Engineer: What surface of the target does this nanobody cover?

Analyst: A patch on PorC, a pyruvate synthase subunit from Eubacteriales, made up of a strand, neighbouring helices and loops. The structures and the changes in binding are all computed predictions, not measurements.

Engineer: The target sequence is: MEKQFVFAGFGGQGILTTGLIIAHIGAMQDKEVTWIPSYGAEMRGGTANCTVKISDDLIGSPFVKKIDILIAMNQPSIDKFLPQMSDDGLILVNSSIIKKVPQKGNIKVVEIPAAEVCEKISYARGTNICIIGALAACTDLFDKECYEEGIRHYFAKKPQFHENNLAAFWAGYEYVAKG

The starting nanobody is: EVQLVESGGGLVQPGGSLRLSCAASGFTFSTYPMYWVRQAPGKGLEWVATISKSGTKAYYVDSVKGRFTISRDNAKKSLYLQMNSLRAEDTAVYYCARFLHVRPDEDYEGVPYEYRGQGTLVTVSS

This is the structural model for those sequences.
Amino acid sequence: MEKQFVFAGFGGQGILTTGLIIAHIGAMQDKEVTWIPSYGAEMRGGTANCTVKISDDLIGSPFVKKIDILIAMNQPSIDKFLPQMSDDGLILVNSSIIKKVPQKGNIKVVEIPAAEVCEKISYARGTNICIIGALAACTDLFDKECYEEGIRHYFAKKPQFHENNLAAFWAGYEYVAKG
Amino acid sequence: EVQLVESGGGLVQPGGSLRLSCAASGFTFSTYPMYWVRQAPGKGLEWVATISKSGTKAYYVDSVKGRFTISRDNAKKSLYLQMNSLRAEDTAVYYCARFLHVRPDEDYEGVPYEYRGQGTLVTVSS
Repeated sequence: MEKQFVFAGFGGQGILTTGLIIAHIGAMQDKEVTWIPSYGAEMRGGTANCTVKISDDLIGSPFVKKIDILIAMNQPSIDKFLPQMSDDGLILVNSSIIKKVPQKGNIKVVEIPAAEVCEKISYARGTNICIIGALAACTDLFDKECYEEGIRHYFAKKPQFHENNLAAFWAGYEYVAKG
Repeated sequence: EVQLVESGGGLVQPGGSLRLSCAASGFTFSTYPMYWVRQAPGKGLEWVATISKSGTKAYYVDSVKGRFTISRDNAKKSLYLQMNSLRAEDTAVYYCARFLHVRPDEDYEGVPYEYRGQGTLVTVSS
């Protein structure tokens, strides 16, 4: 199994970090993982993206051919990357920001209003972790406990945020699992 | 300091053969998958081949499959690309490369996501 992710949005939305957390979770599950940021061409206020590949086997090309999972944080990212998606791909959108997602083929669209979800748990800063929770609920990549372990490990130097980070993860997960 | 130095390029006729070499230093070569990538004149970077850290598994872009063979010698810290039945469209600068493979026990701050050498030019022309 090989999965090709693109995480995309504006600079300053934590796109690169969100992708790196997912990459880190995959690596903790003993997968082959590459992470390549859109580097040098990005400016504050411009489009930011990163590519993550996670595989059970050796990763051939480090470059994305067809996107399996697009995590989109703004409308221009959907417009840019939708043509590159595989026919049975998944788009996960932050619906706090994105209001319109075009229909295309068999692509599944999952929406999470991450700002509103995190507000309900009094952790507005947790939107990226909430989105990771949503991703965990709508994919069959790893057991949900693997995401918890990986988030703890990624943020090991900031243990004061563990409780809130896990709350954000579960809020995002439950929103998608129950919706 | 990671260094990758490619050699073995040159001018060759269509149907000919070349063997590219890459000398690696500054890292534990045997623990990384390694890559050949190329850039044709006026084109973007194209992946050519990947080899596992042990050398036992390899993948190729479709256009070179059956003609190119990637190999490695971990004792010599060397990567190779045997190119047979060369075609004009194989004309490019060839780079040996290492990409960032995410590991749970590494700090990624300040670590480059790719290393490439200076490249070696292969020209396939009548």

Numbering runs sequentially along each chain, with no antibody scheme, and the baseline is the best design so far. How does p.Thr50Gly + p.Tyr108Thr fare?

Analyst: It ranks far lower. In the baseline, binder Thr50 in CDR2 rests against target Leu58 and Gly60 and hydrogen-bonds to the Gly60 backbone, while binder Tyr108 in CDR3 covers target Leu20. Glycine has no hydroxyl for that bond, and threonine reaches less far than tyrosine. Either could matter, but the variant has no reliable pose to inspect.

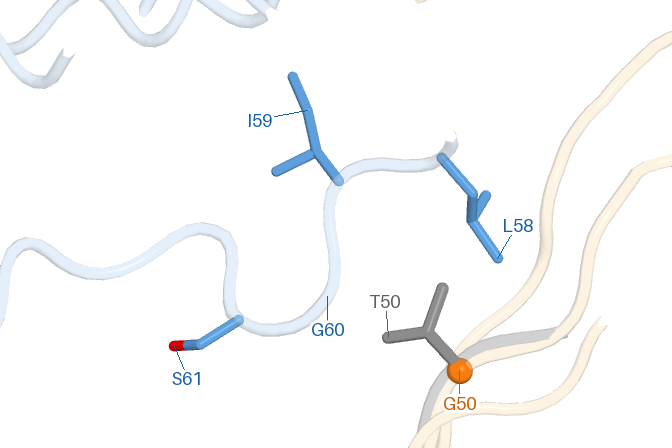
Close-up of p.Thr50Gly laid onto the earlier pose, with the old side chain gray, the new residue orange and target Leu58 to Ser61 blue. In every panel, a dashed line is a polar contact in that particular model; a bond that most other predictions lack is treated as absent in the text.

Engineer: What about p.His101Arg + p.Tyr113Thr, both in CDR3?

Analyst: The pair is predicted to diminish binding. Binder His101 lies against target Thr34, and binder Tyr113 spans target Ile36, Pro37 and Tyr39. The variant cannot be placed with confidence, though threonine seems too small to replace the ring, and arginine may fit poorly along the strand.

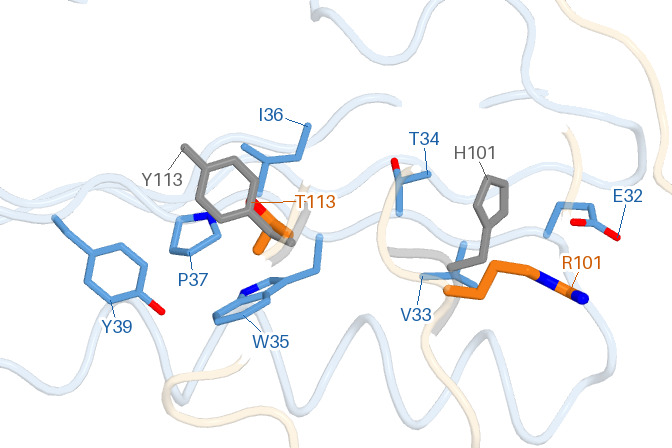
The substitutions p.His101Arg + p.Tyr113Thr, with target Thr34, Ile36, Pro37 and Tyr39.

Engineer: And p.Tyr59Val + p.Phe99Met?

Analyst: It ranks about level, so the baseline stays. Binder Tyr59 covers target Leu58 and Gly60, which valine only grazes, while methionine keeps binder Phe99's contact with target Pro62. Binder Thr50's packing against target Gly60 and the salt bridge from binder Lys57 to target Asp57 also disappear. The contacts don't explain why these losses cost so little.

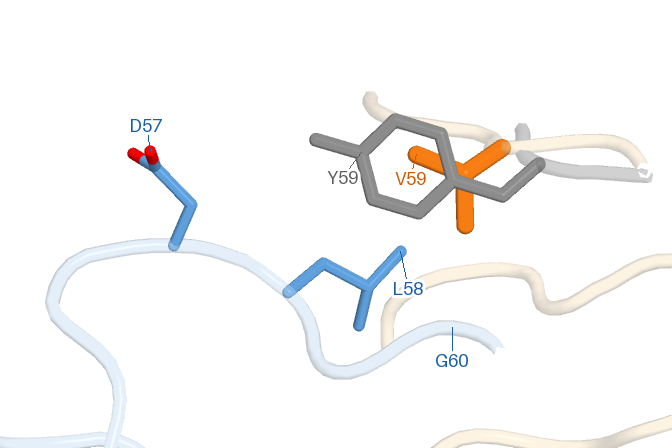
The substitution p.Tyr59Val beside target Asp57, Leu58 and Gly60.

Engineer: What does p.Asp105Asn + p.Tyr108Val do?

Analyst: It is expected to enhance affinity, and becomes the baseline. In CDR3, binder Asp105 has no steady partner, whereas the neutral asparagine brushes target His153. Valine keeps tyrosine's contact with target Leu20, so a small nonpolar side chain seems sufficient against that helix. Neither substitution can take the credit alone.

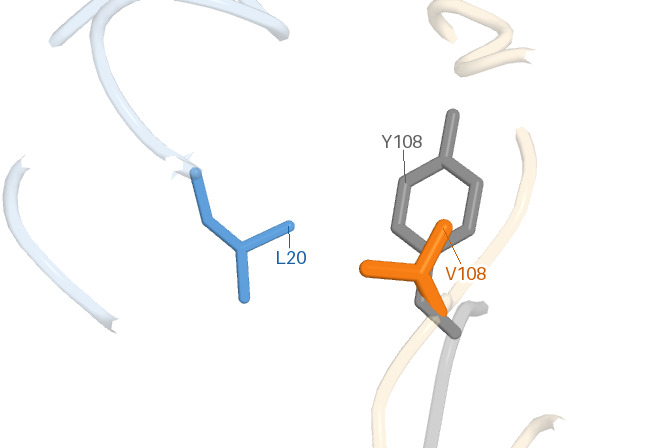
The substitution p.Tyr108Val beside target Leu20.

Engineer: How does p.Lys57Phe + p.Phe99Leu compare with that?

Analyst: It comes out far behind in the prediction, with no dependable pose. Phenylalanine cannot form binder Lys57's salt bridge to target Asp57, and leucine replaces the ring of binder Phe99, which now meets target Pro62 and Phe63. Since an earlier design loses that bridge at little cost, the new side chains' shapes may matter more than the charge.

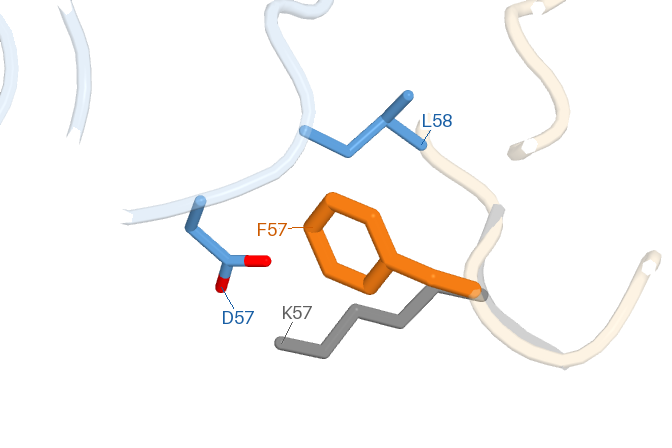
The substitution p.Lys57Phe laid onto the earlier pose, near target Asp57 and Leu58.

Engineer: What happens with p.Val108Tyr + p.Glu114Met?

Analyst: It is predicted to boost binding, and both substitutions carry forward. The restored tyrosine sits against target Leu20, as valine does. Binder position 114 in CDR3 loses a negative charge but has no stable target contact either way. Binder Phe99 gains a contact with target Ile36, which may help, although the cause is unclear.

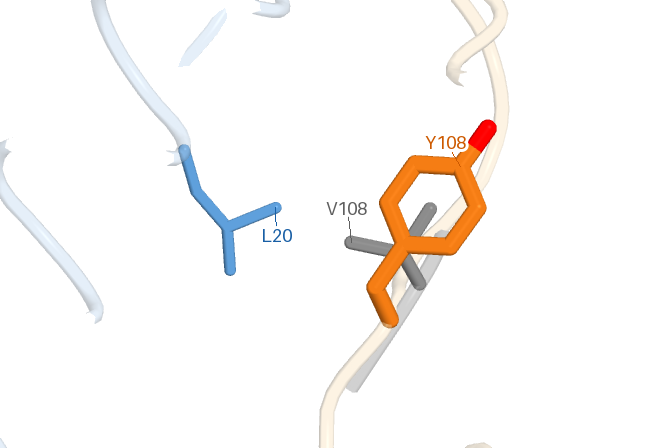
The substitution p.Val108Tyr beside target Leu20.

Engineer: And p.Ser52Trp + p.Val102Trp?

Analyst: That design is predicted to bind far worse. Binder Ser52 touches target Leu58. Binder Val102 nestles against target Ala23 and Val33, and its backbone hydrogen-bonds to that of Val33. Tryptophan could crowd either site, perhaps breaking the backbone pairing, but no trustworthy pose emerges to confirm it.

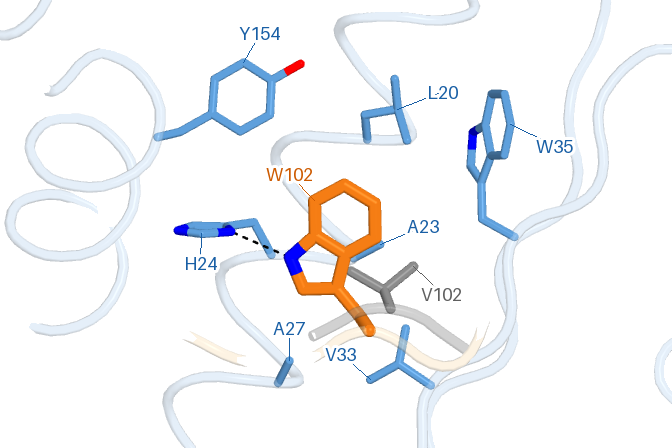
The substitution p.Val102Trp among target Ala23, His24, Ala27, Val33 and Trp35.

Engineer: Where does p.Thr50Met + p.Phe99Asn land?

Analyst: Far lower in the ranking, and its placement is uncertain. Methionine cannot supply binder Thr50's hydrogen bond to target Gly60. Asparagine puts a polar amide where binder Phe99 meets target Ile36, Pro62 and Phe63, all nonpolar. Both are plausible causes.

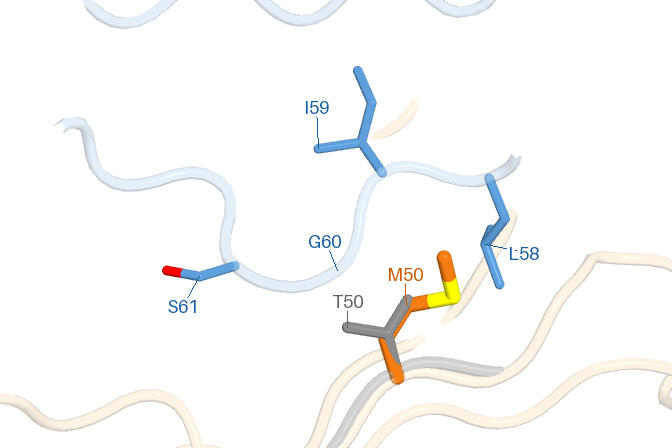
The substitution p.Thr50Met laid onto the earlier pose, with target Leu58 to Ser61.

Engineer: What about p.Pro33Lys + p.Phe99Ser?

Analyst: It is expected to reduce affinity sharply. Binder Pro33 in CDR1 leans on target Leu58, and lysine brings length and charge to that nonpolar contact. Serine leaves little to cover the hydrophobic patch under binder Phe99. Without a credible pose, these explanations remain inferences.

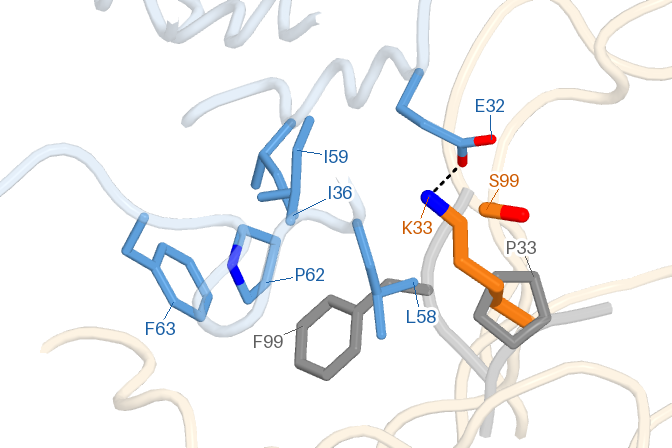
The substitutions p.Pro33Lys + p.Phe99Ser, with target Ile36, Leu58, Pro62 and Phe63.

Engineer: How does p.Tyr32His + p.Tyr108Val do?

Analyst: It comes out ahead in the prediction and is the new baseline. Binder position 32 in CDR1 has no steady target contact before or after, and binder position 108 keeps touching target Leu20, so the contacts don't explain the gain. Swaps in both directions at 108 now appear in higher-ranking designs, suggesting that either residue serves.

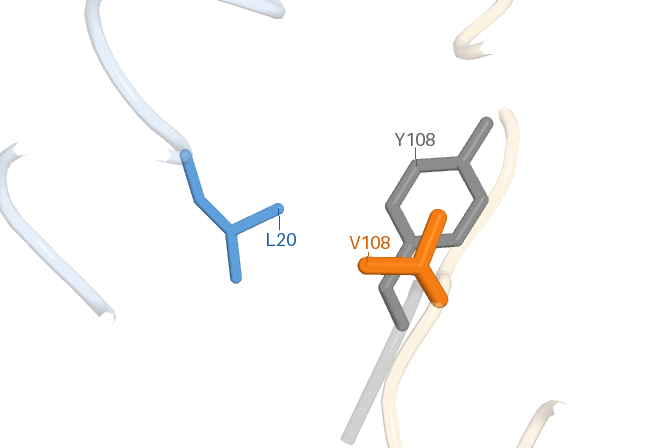
The substitution p.Tyr108Val next to target Leu20.

Engineer: And p.Thr50Lys + p.Tyr59Trp, both in CDR2?

Analyst: It ranks far lower, with no convincing pose. Both original binder residues lie against target Leu58 and Gly60, and both replacements are larger, which may overcrowd a close approach to the target backbone. Every replacement of binder Thr50 so far accompanies a large predicted loss, though always alongside another substitution.

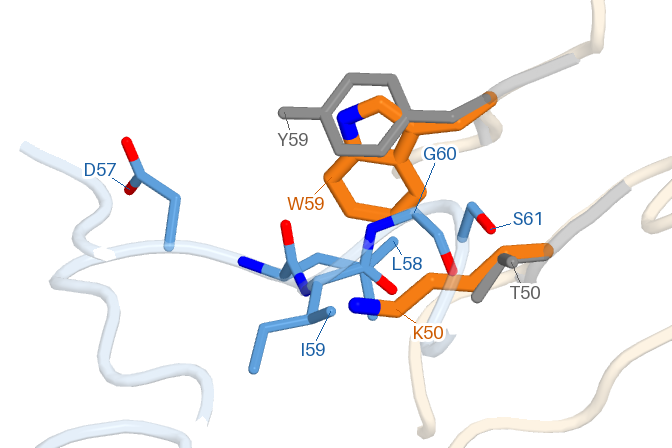
The substitutions p.Thr50Lys + p.Tyr59Trp laid onto the earlier pose, with target Asp57 to Ser61.

Engineer: What is the result for p.Ala58Arg + p.Phe99Met?

Analyst: It is predicted to bind worse. Binder Ala58 skims target Leu58, while arginine finds no steady partner. Methionine keeps target Pro62 but loses Phe63, and a new hydrogen bond from binder Tyr35 to the target Ile59 backbone doesn't compensate. The lost aromatic contact may matter, but the same methionine appears in an earlier level-ranking design, so arginine could be responsible.

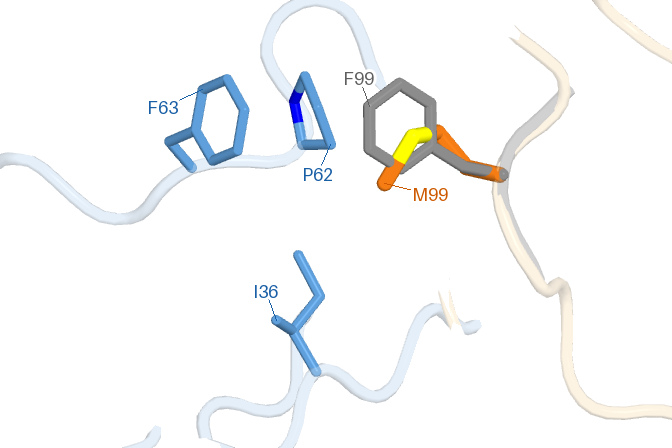
The substitution p.Phe99Met with target Ile36, Pro62 and Phe63.

Engineer: What about p.Pro33Gly + p.Ser52Gly?

Analyst: Predicted binding is essentially unchanged, and the baseline stands. Both original binder residues contact target Leu58. Glycine at 33 lets go, and glycine at 52 hardly reaches it. These contacts seem dispensable, so the earlier losses involving lysine and tryptophan here may reflect bulk or the accompanying substitutions.

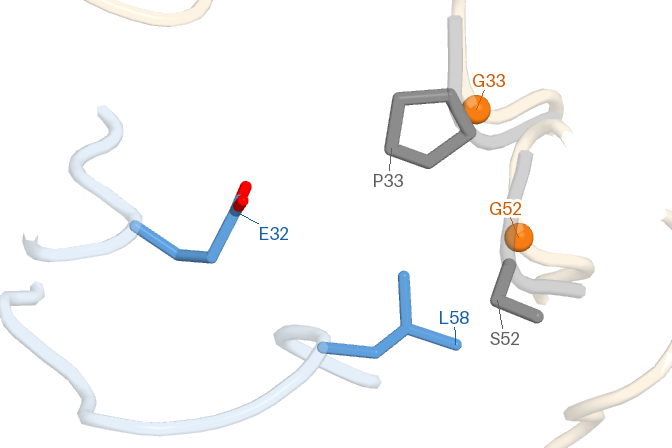
The substitutions p.Pro33Gly + p.Ser52Gly near target Glu32 and Leu58.

Engineer: And p.Ser54Lys + p.Asn105Asp?

Analyst: It ranks about the same and isn't kept. Binder position 54 in CDR2 makes no lasting contact with either residue. In this baseline, binder Asn105 hydrogen-bonds to target His153, and aspartate loses that bond. It therefore seems to contribute little, unless the lysine offsets its loss.

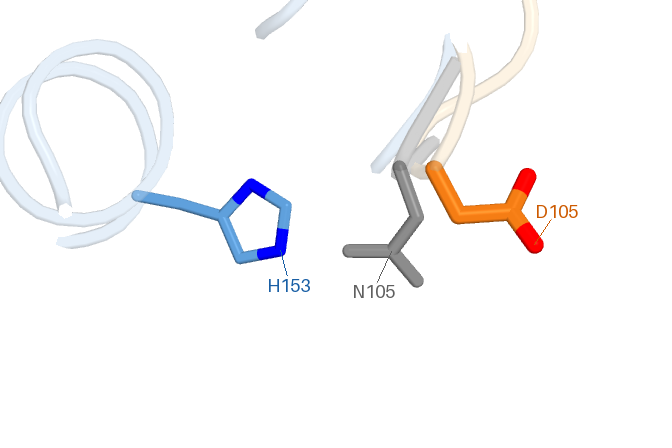
The substitution p.Asn105Asp near target His153.

Engineer: How does p.His101Ser + p.Tyr113Ile fare?

Analyst: It is predicted to diminish binding greatly, and the pose shifts. Serine loses binder His101's contact with target Thr34. Isoleucine meets target Leu20 and Trp35 instead of Ile36, Pro37 and Tyr39. Contacts rearrange elsewhere too: binder Phe99 trades target Phe63 for Thr34, binder Val102 trades target Ala23 for Ala27, and the salt bridge breaks. The original pair probably helps hold CDR3 in register.

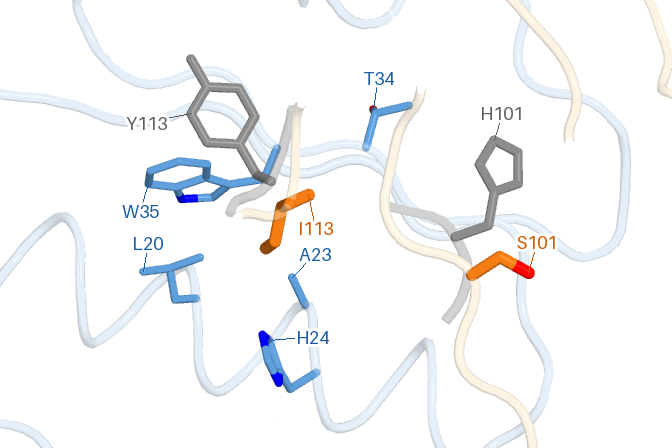
The substitutions p.His101Ser + p.Tyr113Ile, with the old binder laid onto the new pose, near target Leu20, Thr34 and Trp35.

Engineer: What does p.Leu100Asn + p.Arg103Tyr do?

Analyst: It comes out behind in the prediction. Binder Leu100 lies against target Trp35, whereas asparagine makes a backbone-to-backbone hydrogen bond with it, and binder Val108 picks up contact with that tryptophan. Binder position 103 only grazes target Ala27 either way. Leucine's nonpolar packing may be worth more than the new contacts, though the tyrosine could also contribute.

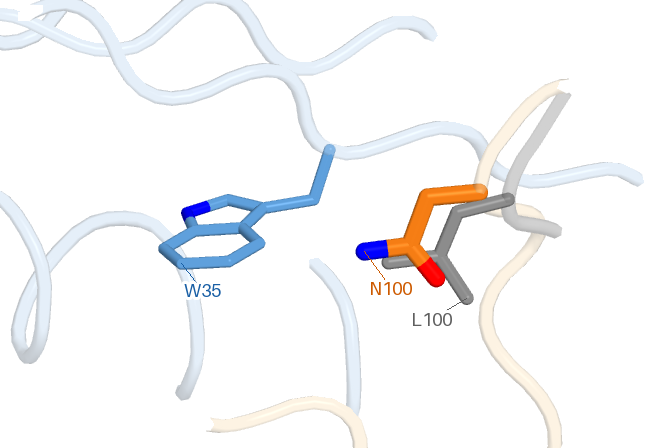
The substitution p.Leu100Asn beside target Trp35.

Engineer: And p.Ser52Arg + p.Tyr113Phe?

Analyst: It is expected to reduce affinity substantially. Arginine exchanges binder Ser52's contact with target Leu58 for a salt bridge to target Asp57, and phenylalanine retains binder Tyr113's partners. Those contacts don't account for so large a drop. Arginine's bulk or the missing tyrosine hydroxyl might.

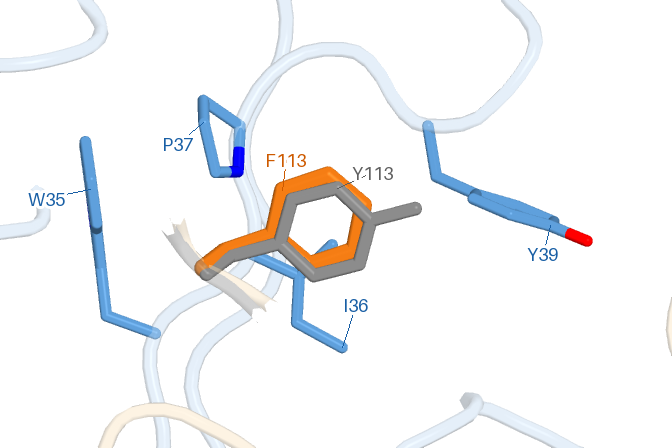
The substitution p.Tyr113Phe with target Trp35, Ile36, Pro37 and Tyr39.

Engineer: Which design is best overall?

Analyst: The one carrying p.Tyr32His + p.Asp105Asn + p.Tyr108Val + p.Glu114Met. It ranks far higher than the start and has a confidently predicted interface. Its sequence is: EVQLVESGGGLVQPGGSLRLSCAASGFTFSTHPMYWVRQAPGKGLEWVATISKSGTKAYYVDSVKGRFTISRDNAKKSLYLQMNSLRAEDTAVYYCARFLHVRPNEDVEGVPYMYRGQGTLVTVSS

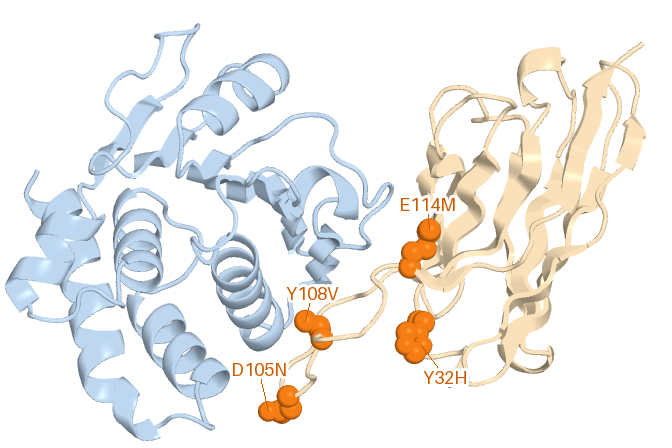
The whole final complex, with the target pale blue, the binder pale orange and side chains that differ from the start as orange spheres.

Engineer: So what does this target want from a binder?

Analyst: The predictions favor preserving the central contacts, with gains coming from substitutions around them. Because substitutions come in pairs, individual roles are inferred. Against the target loop from Leu58 to Phe63, they favor binder Thr50, small and able to hydrogen-bond, and a large nonpolar residue at binder 99, with phenylalanine the safest. Binder Tyr35 and framework Trp47 also cover this loop but are untested.

Along the target strand and helix, they favor a hydrophobic Leu100 in the binder, His101, a compact Val102 with its backbone bond, and Tyr113 across target Ile36, Pro37 and Tyr39. Either valine or tyrosine at binder 108 suits target Leu20.

They disfavor designs that put bulky residues at binder 33, 50, 52 or 102, put polar ones at 99 or 100, or replace Thr50 or Tyr113. An added salt bridge or hydrogen bond is no assurance of better predicted binding on this largely nonpolar surface.